Student: Which surface of the target does this binder cover?

Tutor: The target is a DUF1292 domain-containing protein from Methanobacterium. The binder, a nanobody, covers a face of strands with an adjoining helix and loops, where nonpolar side chains lie among many acidic ones. Every structure and effect we discuss is computed, not measured.

Student: The target sequence is: MDKDEFVEQISKGQENVVGVEFDENEVDVVYDVTDPDTGEYDPLVVIDTANMAHEHKINGKLLSLNFFEDGDLRCARLCLNIDILNDDDLLL

The starting nanobody, numbered sequentially rather than by an antibody scheme, is: EVQVVESGGGLVQPGGSLRLSCAASGFTFSVSNRIMAWYRQAPGNQHERVAIISVSGRTRYPDSVKGRFTISRDNAKNTGYLQMNSLKSEDTAVYYCARVRFARGGFGFDYYWGQGTQVTVSS

Here is the predicted structure of the unmutated complex.
């Protein structure tokens, strides 16, 4: 699966994807984890994100998971090793 | 050369509307360049983000403009838009369109904006 297909697939399956960036051996995905009603971190979305990161960690793909804020936006940034992905392999 | 160019600003009375445009030029889109944002800056103030649209098309607005401003994009034209309705005098500012990149070190965003377009709301 190439980079464009990866972004399309992940964006279609996960509506809270803010963006995706590729850098040599890495892919970074930023998720919106804001509760739209309170403006705080949404605990269910944060837990879902942590579970996804754990799955990647078990598979040896996870490089980092970081949380940050930008104004009213609460974000999670997931960084994965793209060398494991190669163009023919999916993150799945 | 990689650029974004804002247009559509002007003078408008309170309660009026304007539509700003953000034309990207000089680069081939990668998937990561689909994030766009609008900022504004009035004299003596810091930049304030007034809209952002994600790669999936989700939008967010601060309370100061929510319900009045709408961000959109046309990926085929490499162009973003900001529809501003029910304008108030406090909306007077230079409006900037920004490319959004992930900051180094894993925390935050870096923003790259154009020259800006002046919006003046005055009776």

Does binding rise with leucine in place of the binder's Phe102?

Tutor: No, predicted binding falls sharply. In CDR3, Phe102 lies against the target's Gly19, Val20, Glu21, Asp28, Val30 and Arg77, and its backbone hydrogen-bonds to Glu21. The leucine design has no reliable placement, perhaps because a smaller side chain covers this broad patch less well. The start remains the current lead.

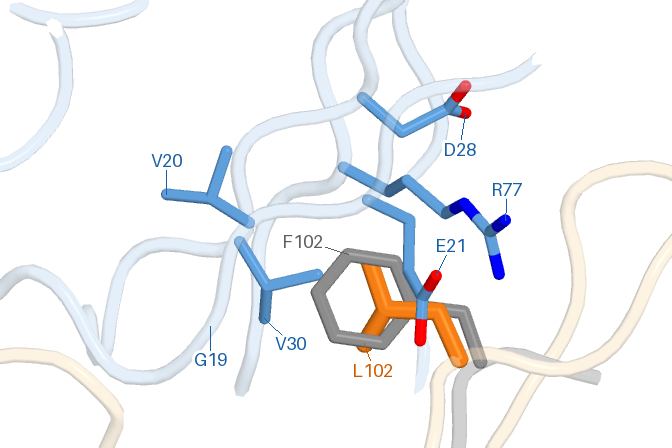
Leucine (orange) in place of the binder's Phe102 (gray), with target residues including Glu21, Val30 and Arg77 in blue. Throughout, dashed lines are the polar contacts of just the one model drawn; only those that persist from model to model count as bonds in the text.

Student: Does proline in place of Phe107 damage binding?

Tutor: It doesn't; predicted binding improves, and this becomes the current lead. The CDR3 phenylalanine touches the target's Asn66. Proline also reaches target Phe68, and both its backbone and that of binder Gly106 now hydrogen-bond to target Arg77. Its rigid ring may favor a loop shape suited to that arginine.

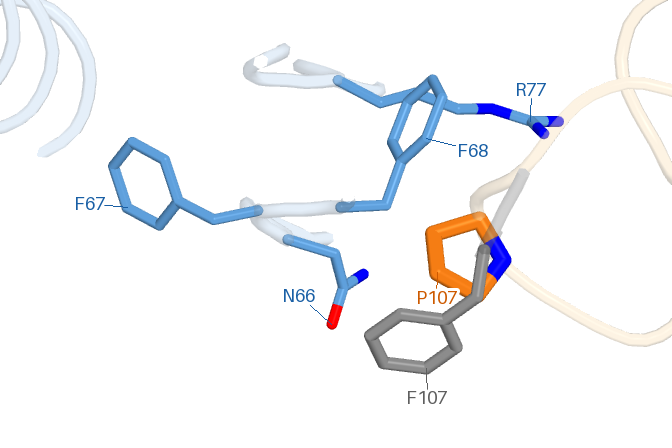
Proline in place of Phe107, near target Asn66, Phe68 and Arg77.

Student: Which way does binding move with glycine in place of Arg58 and asparagine in place of Gly106?

Tutor: Steeply downward, in the prediction. Arg58 in CDR2 only grazes target Glu15, while Gly106 bonds to target Arg77. No dependable complex emerges. The CDR3 turn may need glycine's flexibility, but either mutation could be responsible.

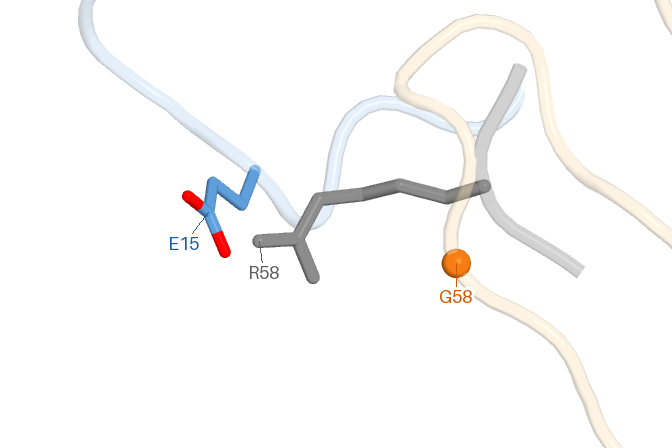
Glycine in place of Arg58, near target Glu15.

Student: Would phenylalanine in place of Ser54 and tyrosine in place of Arg60 compromise the hold?

Tutor: Unlikely; the hold is predicted to tighten, and both CDR2 mutations join the current lead. Ser54 touches only the target's Val18, whereas phenylalanine also covers Val17, Asp32 and Leu73. Tyr60 trades arginine's salt bridges with target Asp32 and Asp72 for a hydrogen bond to Asp72, staying against Leu73. Burying more nonpolar surface plausibly helps, though the credit belongs to the pair.

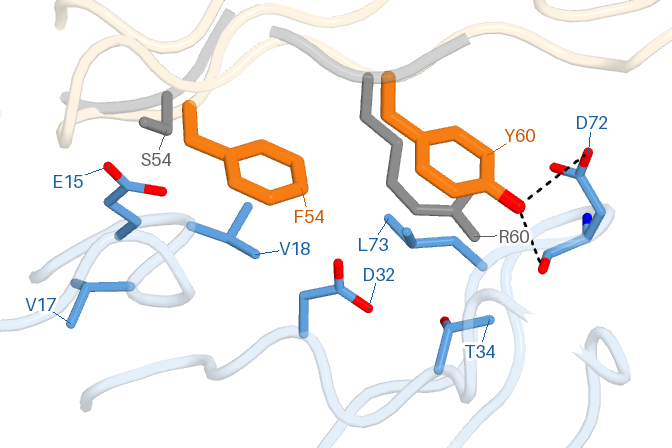
Phenylalanine in place of Ser54 and tyrosine in place of Arg60, near target Val18, Asp32, Asp72 and Leu73.

Student: Does binding rise with proline in place of Val55?

Tutor: No, modelled binding drops a long way. Val55 in CDR2 nestles against the target's Val7, Val17, Val18 and Gly19, with a backbone-to-backbone hydrogen bond to Val18. Proline loses that bond and merely brushes Val18. Lacking an amide hydrogen, it probably cannot pair with the target's strand.

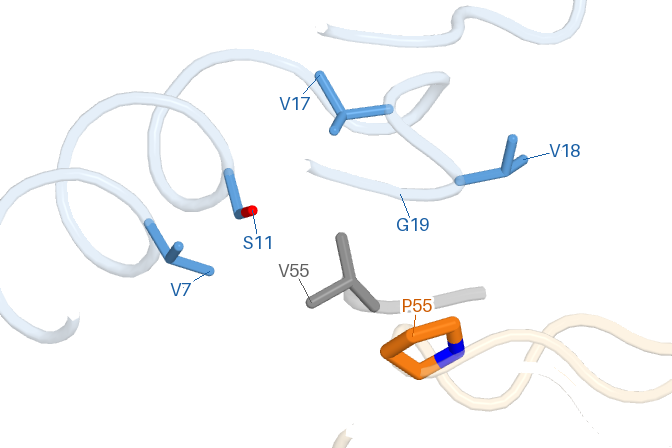
Proline in place of Val55, near target Val7, Val17, Val18 and Gly19.

Student: Does leucine in place of Pro107 harm binding?

Tutor: It does; predicted binding suffers badly. Leucine still touches the target's Asn66 and Phe68, but its backbone loses the hydrogen bond to Arg77. Phenylalanine here also lacks that bond, which suggests that loop geometry matters more than nonpolar bulk.

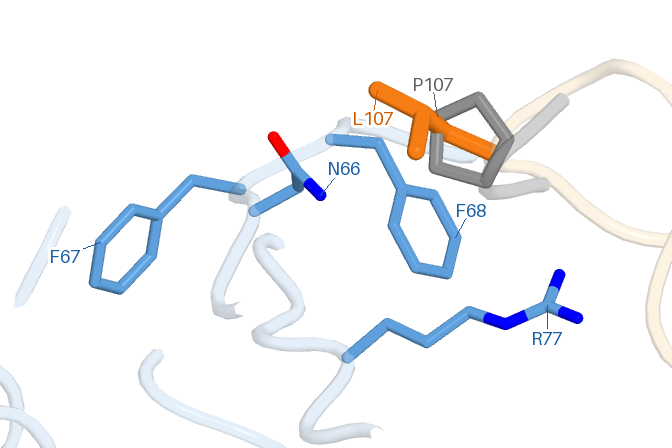
Leucine in place of Pro107, near target Asn66, Phe68 and Arg77.

Student: What direction does binding take with methionine in place of Phe54 and arginine in place of Phe102?

Tutor: Downward: computed binding deteriorates greatly, and the binder's position is uncertain. The design removes one ring from the target's Val18 and Leu73 and another from the patch around Val30. Flexible chains, one of them charged, may be poor substitutes on those surfaces.

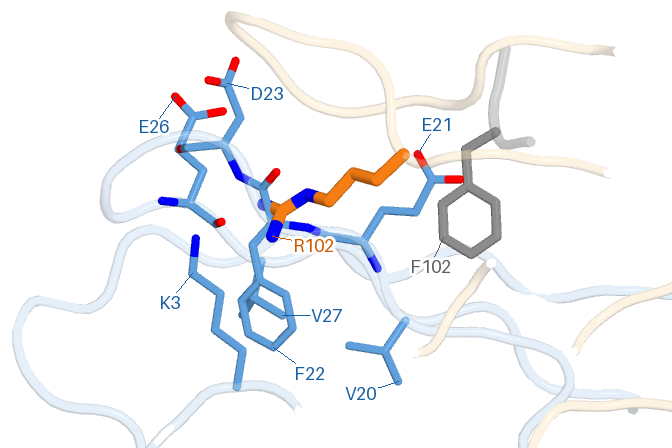
Arginine in place of Phe102, laid onto the earlier design's pose, near target Val20, Glu21, Asp23 and Glu26.

Student: Would leucine in place of both Val55 and Phe102 loosen the hold?

Tutor: Yes, the predicted hold weakens. Leu55 keeps the backbone bond to target Val18 and reaches Ser11, but no longer rests against Val17, Val18 or Gly19. Leu102 occupies the ring's patch in this design, though without target Val20 and Val29. Both sites appear less snugly filled.

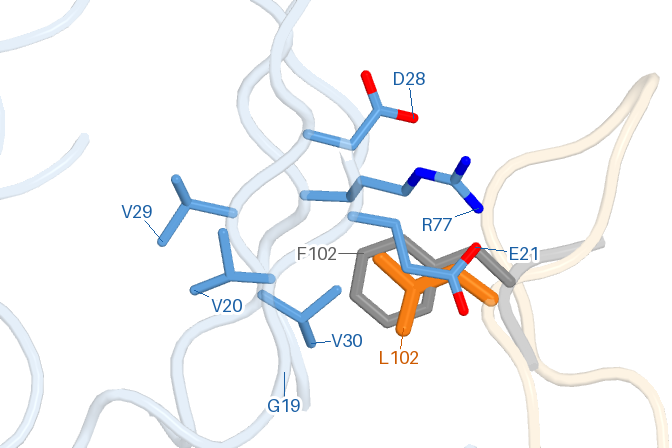
Leucine in place of Phe102, near target Val20, Glu21, Val29 and Val30.

Student: Does binding rise with tyrosine in place of Val31 and valine in place of Ser32?

Tutor: No, predicted binding stays about flat, so neither CDR1 mutation is kept. Tyrosine touches the target's Asp4 and Val7, just as valine does. Val32 gains target Phe22, where serine makes only glancing contacts, while binder Phe109 loses target Cys75. This edge of the interface seems tolerant.

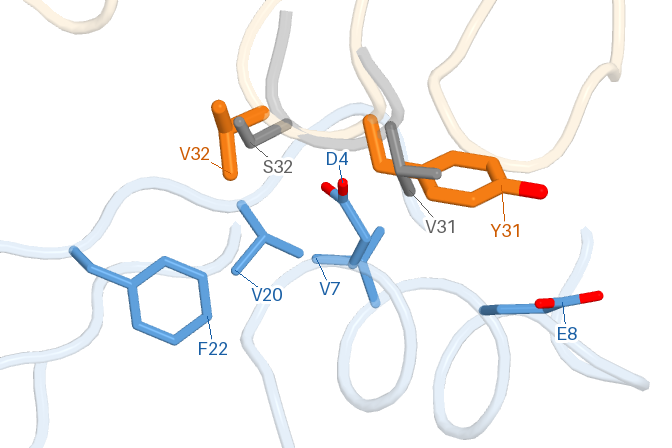
Tyrosine in place of Val31 and valine in place of Ser32, near target Asp4, Val7 and Phe22.

Student: Is binding damaged by tyrosine in place of Arg58 and phenylalanine in place of Tyr111?

Tutor: It is; expected binding suffers severely, and no convincing arrangement forms. In the current lead, Arg58 leans on target Glu15, and Tyr111 in CDR3 hydrogen-bonds to target Asp70. Phenylalanine lacks the hydroxyl for such a bond, and losing arginine removes a positive charge beside an acidic surface. Either could matter.

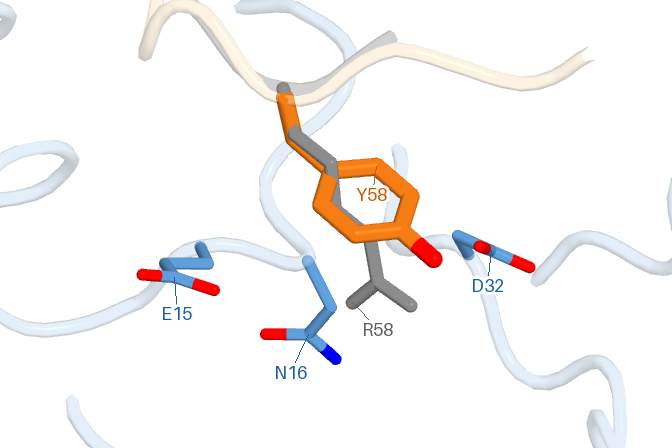
Tyrosine in place of Arg58, laid onto the earlier design's pose, near target Glu15, Asn16 and Asp32.

Student: Where does binding go with tyrosine in place of both Ser32 and Phe102?

Tutor: Far downward, by prediction, with no trustworthy placement. Ser32 scarcely meets the target's Asp4 and Val20, whereas Phe102 is closely surrounded. An added hydroxyl may be hard to bury there, although the extra bulk at binder position 32 could also interfere.

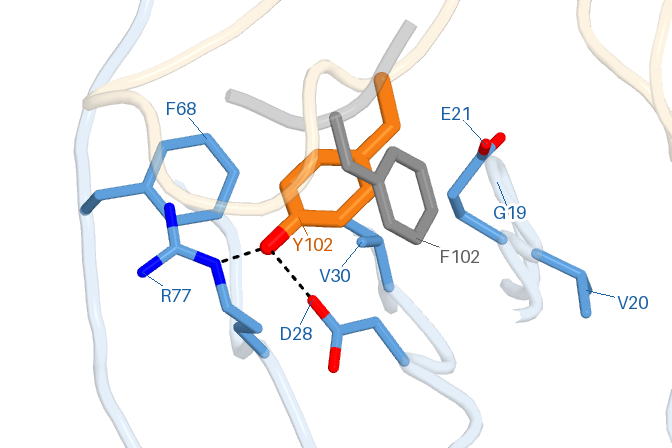
Tyrosine in place of Phe102, near target Gly19, Val30, Phe68 and Arg77.

Student: Would methionine in place of Gly108 compromise the hold?

Tutor: Yes, the modelled hold weakens drastically. This CDR3 glycine only skims the target's Phe68 and Arg77, and the mutant cannot be placed with confidence, so contacts don't explain the loss. The loop may need glycine's small size or backbone freedom.

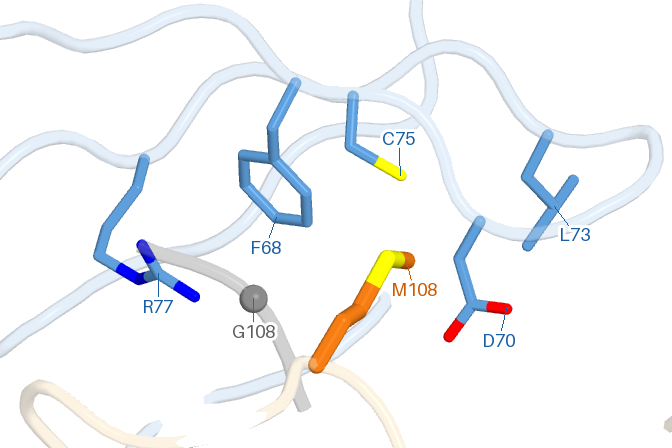
Methionine in place of Gly108, near target Phe68, Cys75 and Arg77.

Student: Does binding rise with leucine in place of Ile35 and valine in place of Tyr60?

Tutor: Yes, predicted binding rises, making this the current lead. Leu35 in CDR1 keeps target Val18 but drops Gly19. Val60 gives up the hydrogen bond to target Asp72 and stays on Leu73, which binder Ile52 now reaches too. A smaller side chain may let CDR2 settle around that leucine, but neither mutation is tested alone.

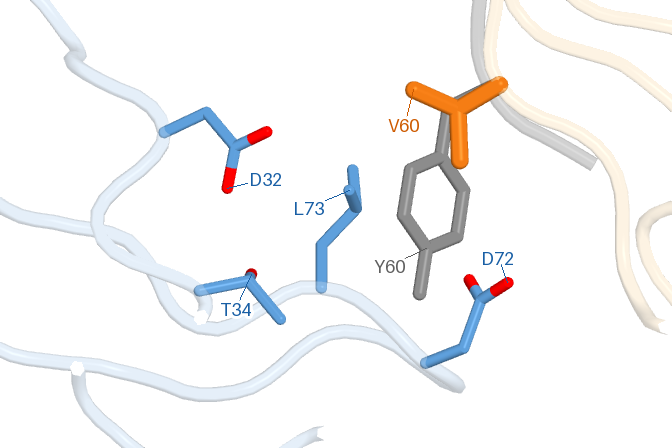
Valine in place of Tyr60, near target Asp32, Asp72 and Leu73.

Student: Do phenylalanine in place of Leu35 and methionine in place of Ser56 hurt binding?

Tutor: They do; computed binding declines. Phe35 touches target Val18, as leucine does. Ser56 in CDR2 hydrogen-bonds to the backbone of target Glu15 and Val17, and methionine loses those bonds. The binder's Ile52 and Phe54 also leave target Leu73. A small hydroxyl probably suits the target's loop better, though the new ring may share the blame.

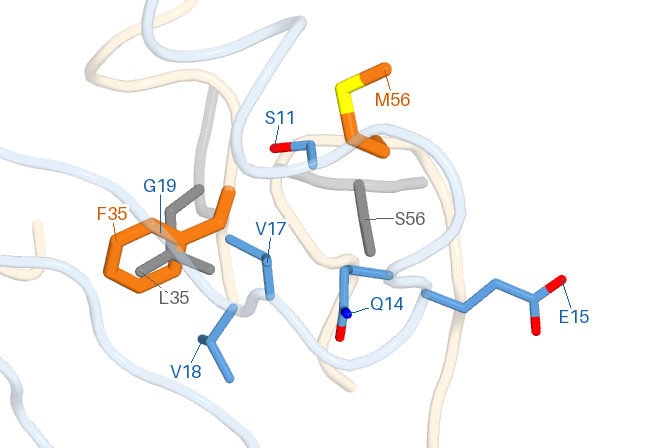
Phenylalanine in place of Leu35 and methionine in place of Ser56, near target Ser11, Glu15, Val17 and Val18.

Student: Which way does binding shift with alanine in place of Gly106 and glutamine in place of Phe109?

Tutor: Downward: predicted binding deteriorates greatly. Gly106 bonds to target Arg77, and Phe109 covers the target's Val30, Phe68, Asp70 and Cys75. Neither replacement keeps a stable contact, and binder Phe102 loses its bond to target Glu21. Polar glutamine likely suits this mostly nonpolar patch poorly, and alanine may distort CDR3.

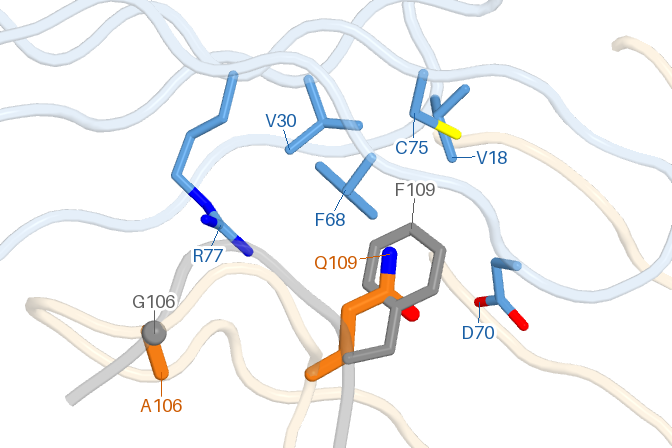
Alanine in place of Gly106 and glutamine in place of Phe109, near target Val30, Phe68, Cys75 and Arg77.

Student: Would tryptophan in place of Leu35 and isoleucine in place of Arg101 weaken the hold?

Tutor: Yes, it is expected to loosen. Tryptophan touches target Gly19 as well as Val18, but isoleucine cannot replace the salt bridge from Arg101 in CDR3 to target Glu21. Binder Val60 also slips off target Leu73. Lost charge pairing, crowding by the large ring, or both could account for it.

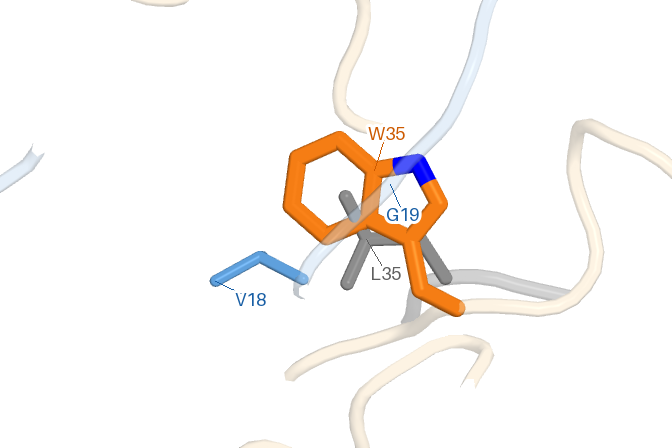
Tryptophan in place of Leu35, near target Val18 and Gly19.

Student: Does binding rise with lysine in place of Arg101 and tyrosine in place of Phe109?

Tutor: No, it falls steeply in the prediction. Lysine keeps the charge yet hardly reaches target Glu21. Tyrosine retains target Phe68 and Asp70 but loses Val30 and Cys75. Even these conservative mutations may cost something, through lysine's shorter reach or a hydroxyl beside nonpolar surface.

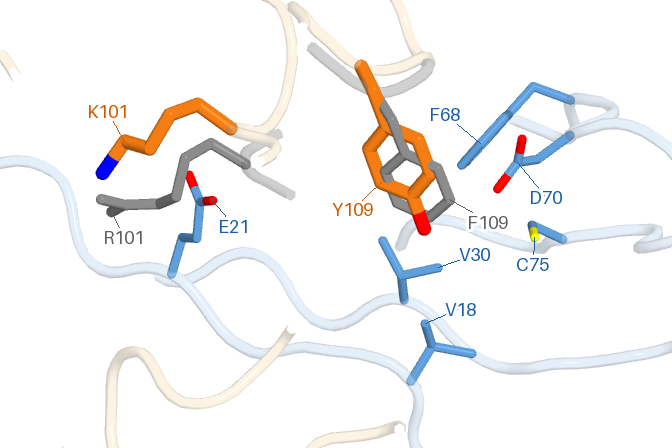
Lysine in place of Arg101 and tyrosine in place of Phe109, near target Glu21, Val30, Phe68 and Cys75.

Student: Is binding damaged by isoleucine in place of Val55 and lysine in place of Gly108?

Tutor: It is; modelled binding suffers. Isoleucine keeps the backbone bond to target Val18 and exchanges Val7 for Ser11 and Val20. Lysine rests on target Phe68, which glycine only skims. These contacts offer no clear cause, though the earlier methionine result makes losing Gly108 a suspect.

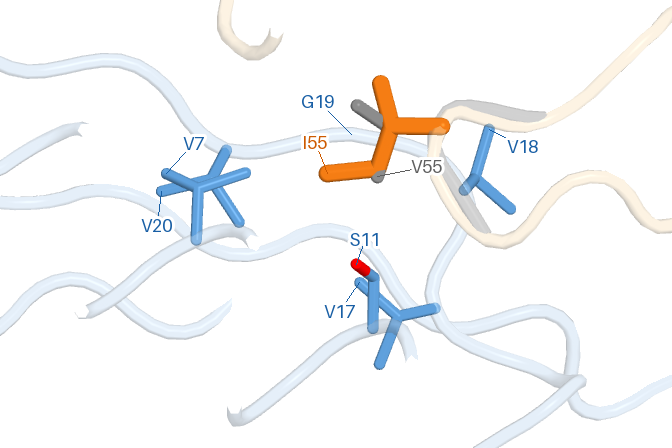
Isoleucine in place of Val55, near target Val7, Ser11, Val18 and Val20.

Student: Which design is best overall?

Tutor: The one carrying Leu35, Phe54, Val60 and Pro107, which has a confidently modelled interface and is predicted to bind far better than the start: EVQVVESGGGLVQPGGSLRLSCAASGFTFSVSNRLMAWYRQAPGNQHERVAIIFVSGRTVYPDSVKGRFTISRDNAKNTGYLQMNSLKSEDTAVYYCARVRFARGGPGFDYYWGQGTQVTVSS

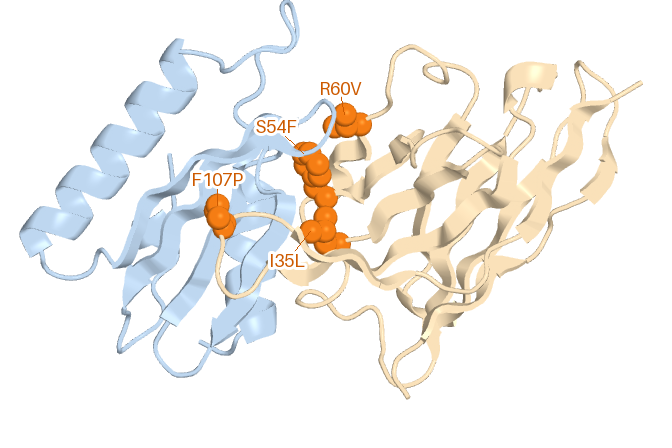
The final complex, with the target pale blue, the binder pale orange and side chains that differ from the start as orange spheres.

Student: What does this target want from a binder?

Tutor: The predictions favor phenylalanines at binder positions 102 and 109, covering the strands around target Val30. Between them, they favor Gly106, Pro107 and Gly108, a turn that offers its backbone to target Arg77.

In CDR2, they favor Val55 pairing with the backbone of target Val18, and Ser56 bonding to the neighboring loop. Nonpolar side chains at binder positions 35, 54 and 60 cover target Val18 and Leu73, although their support comes from paired mutations. Around that core, binder Arg101 meets target Glu21, binder Arg58 meets target Asp32, and the binder's Tyr111 and framework Arg49 engage target Asp70.

The predictions disfavor proline at binder position 55, bulk at 108, and designs that remove those polar partners or put smaller or more polar side chains at 102 or 109, even one as similar as tyrosine.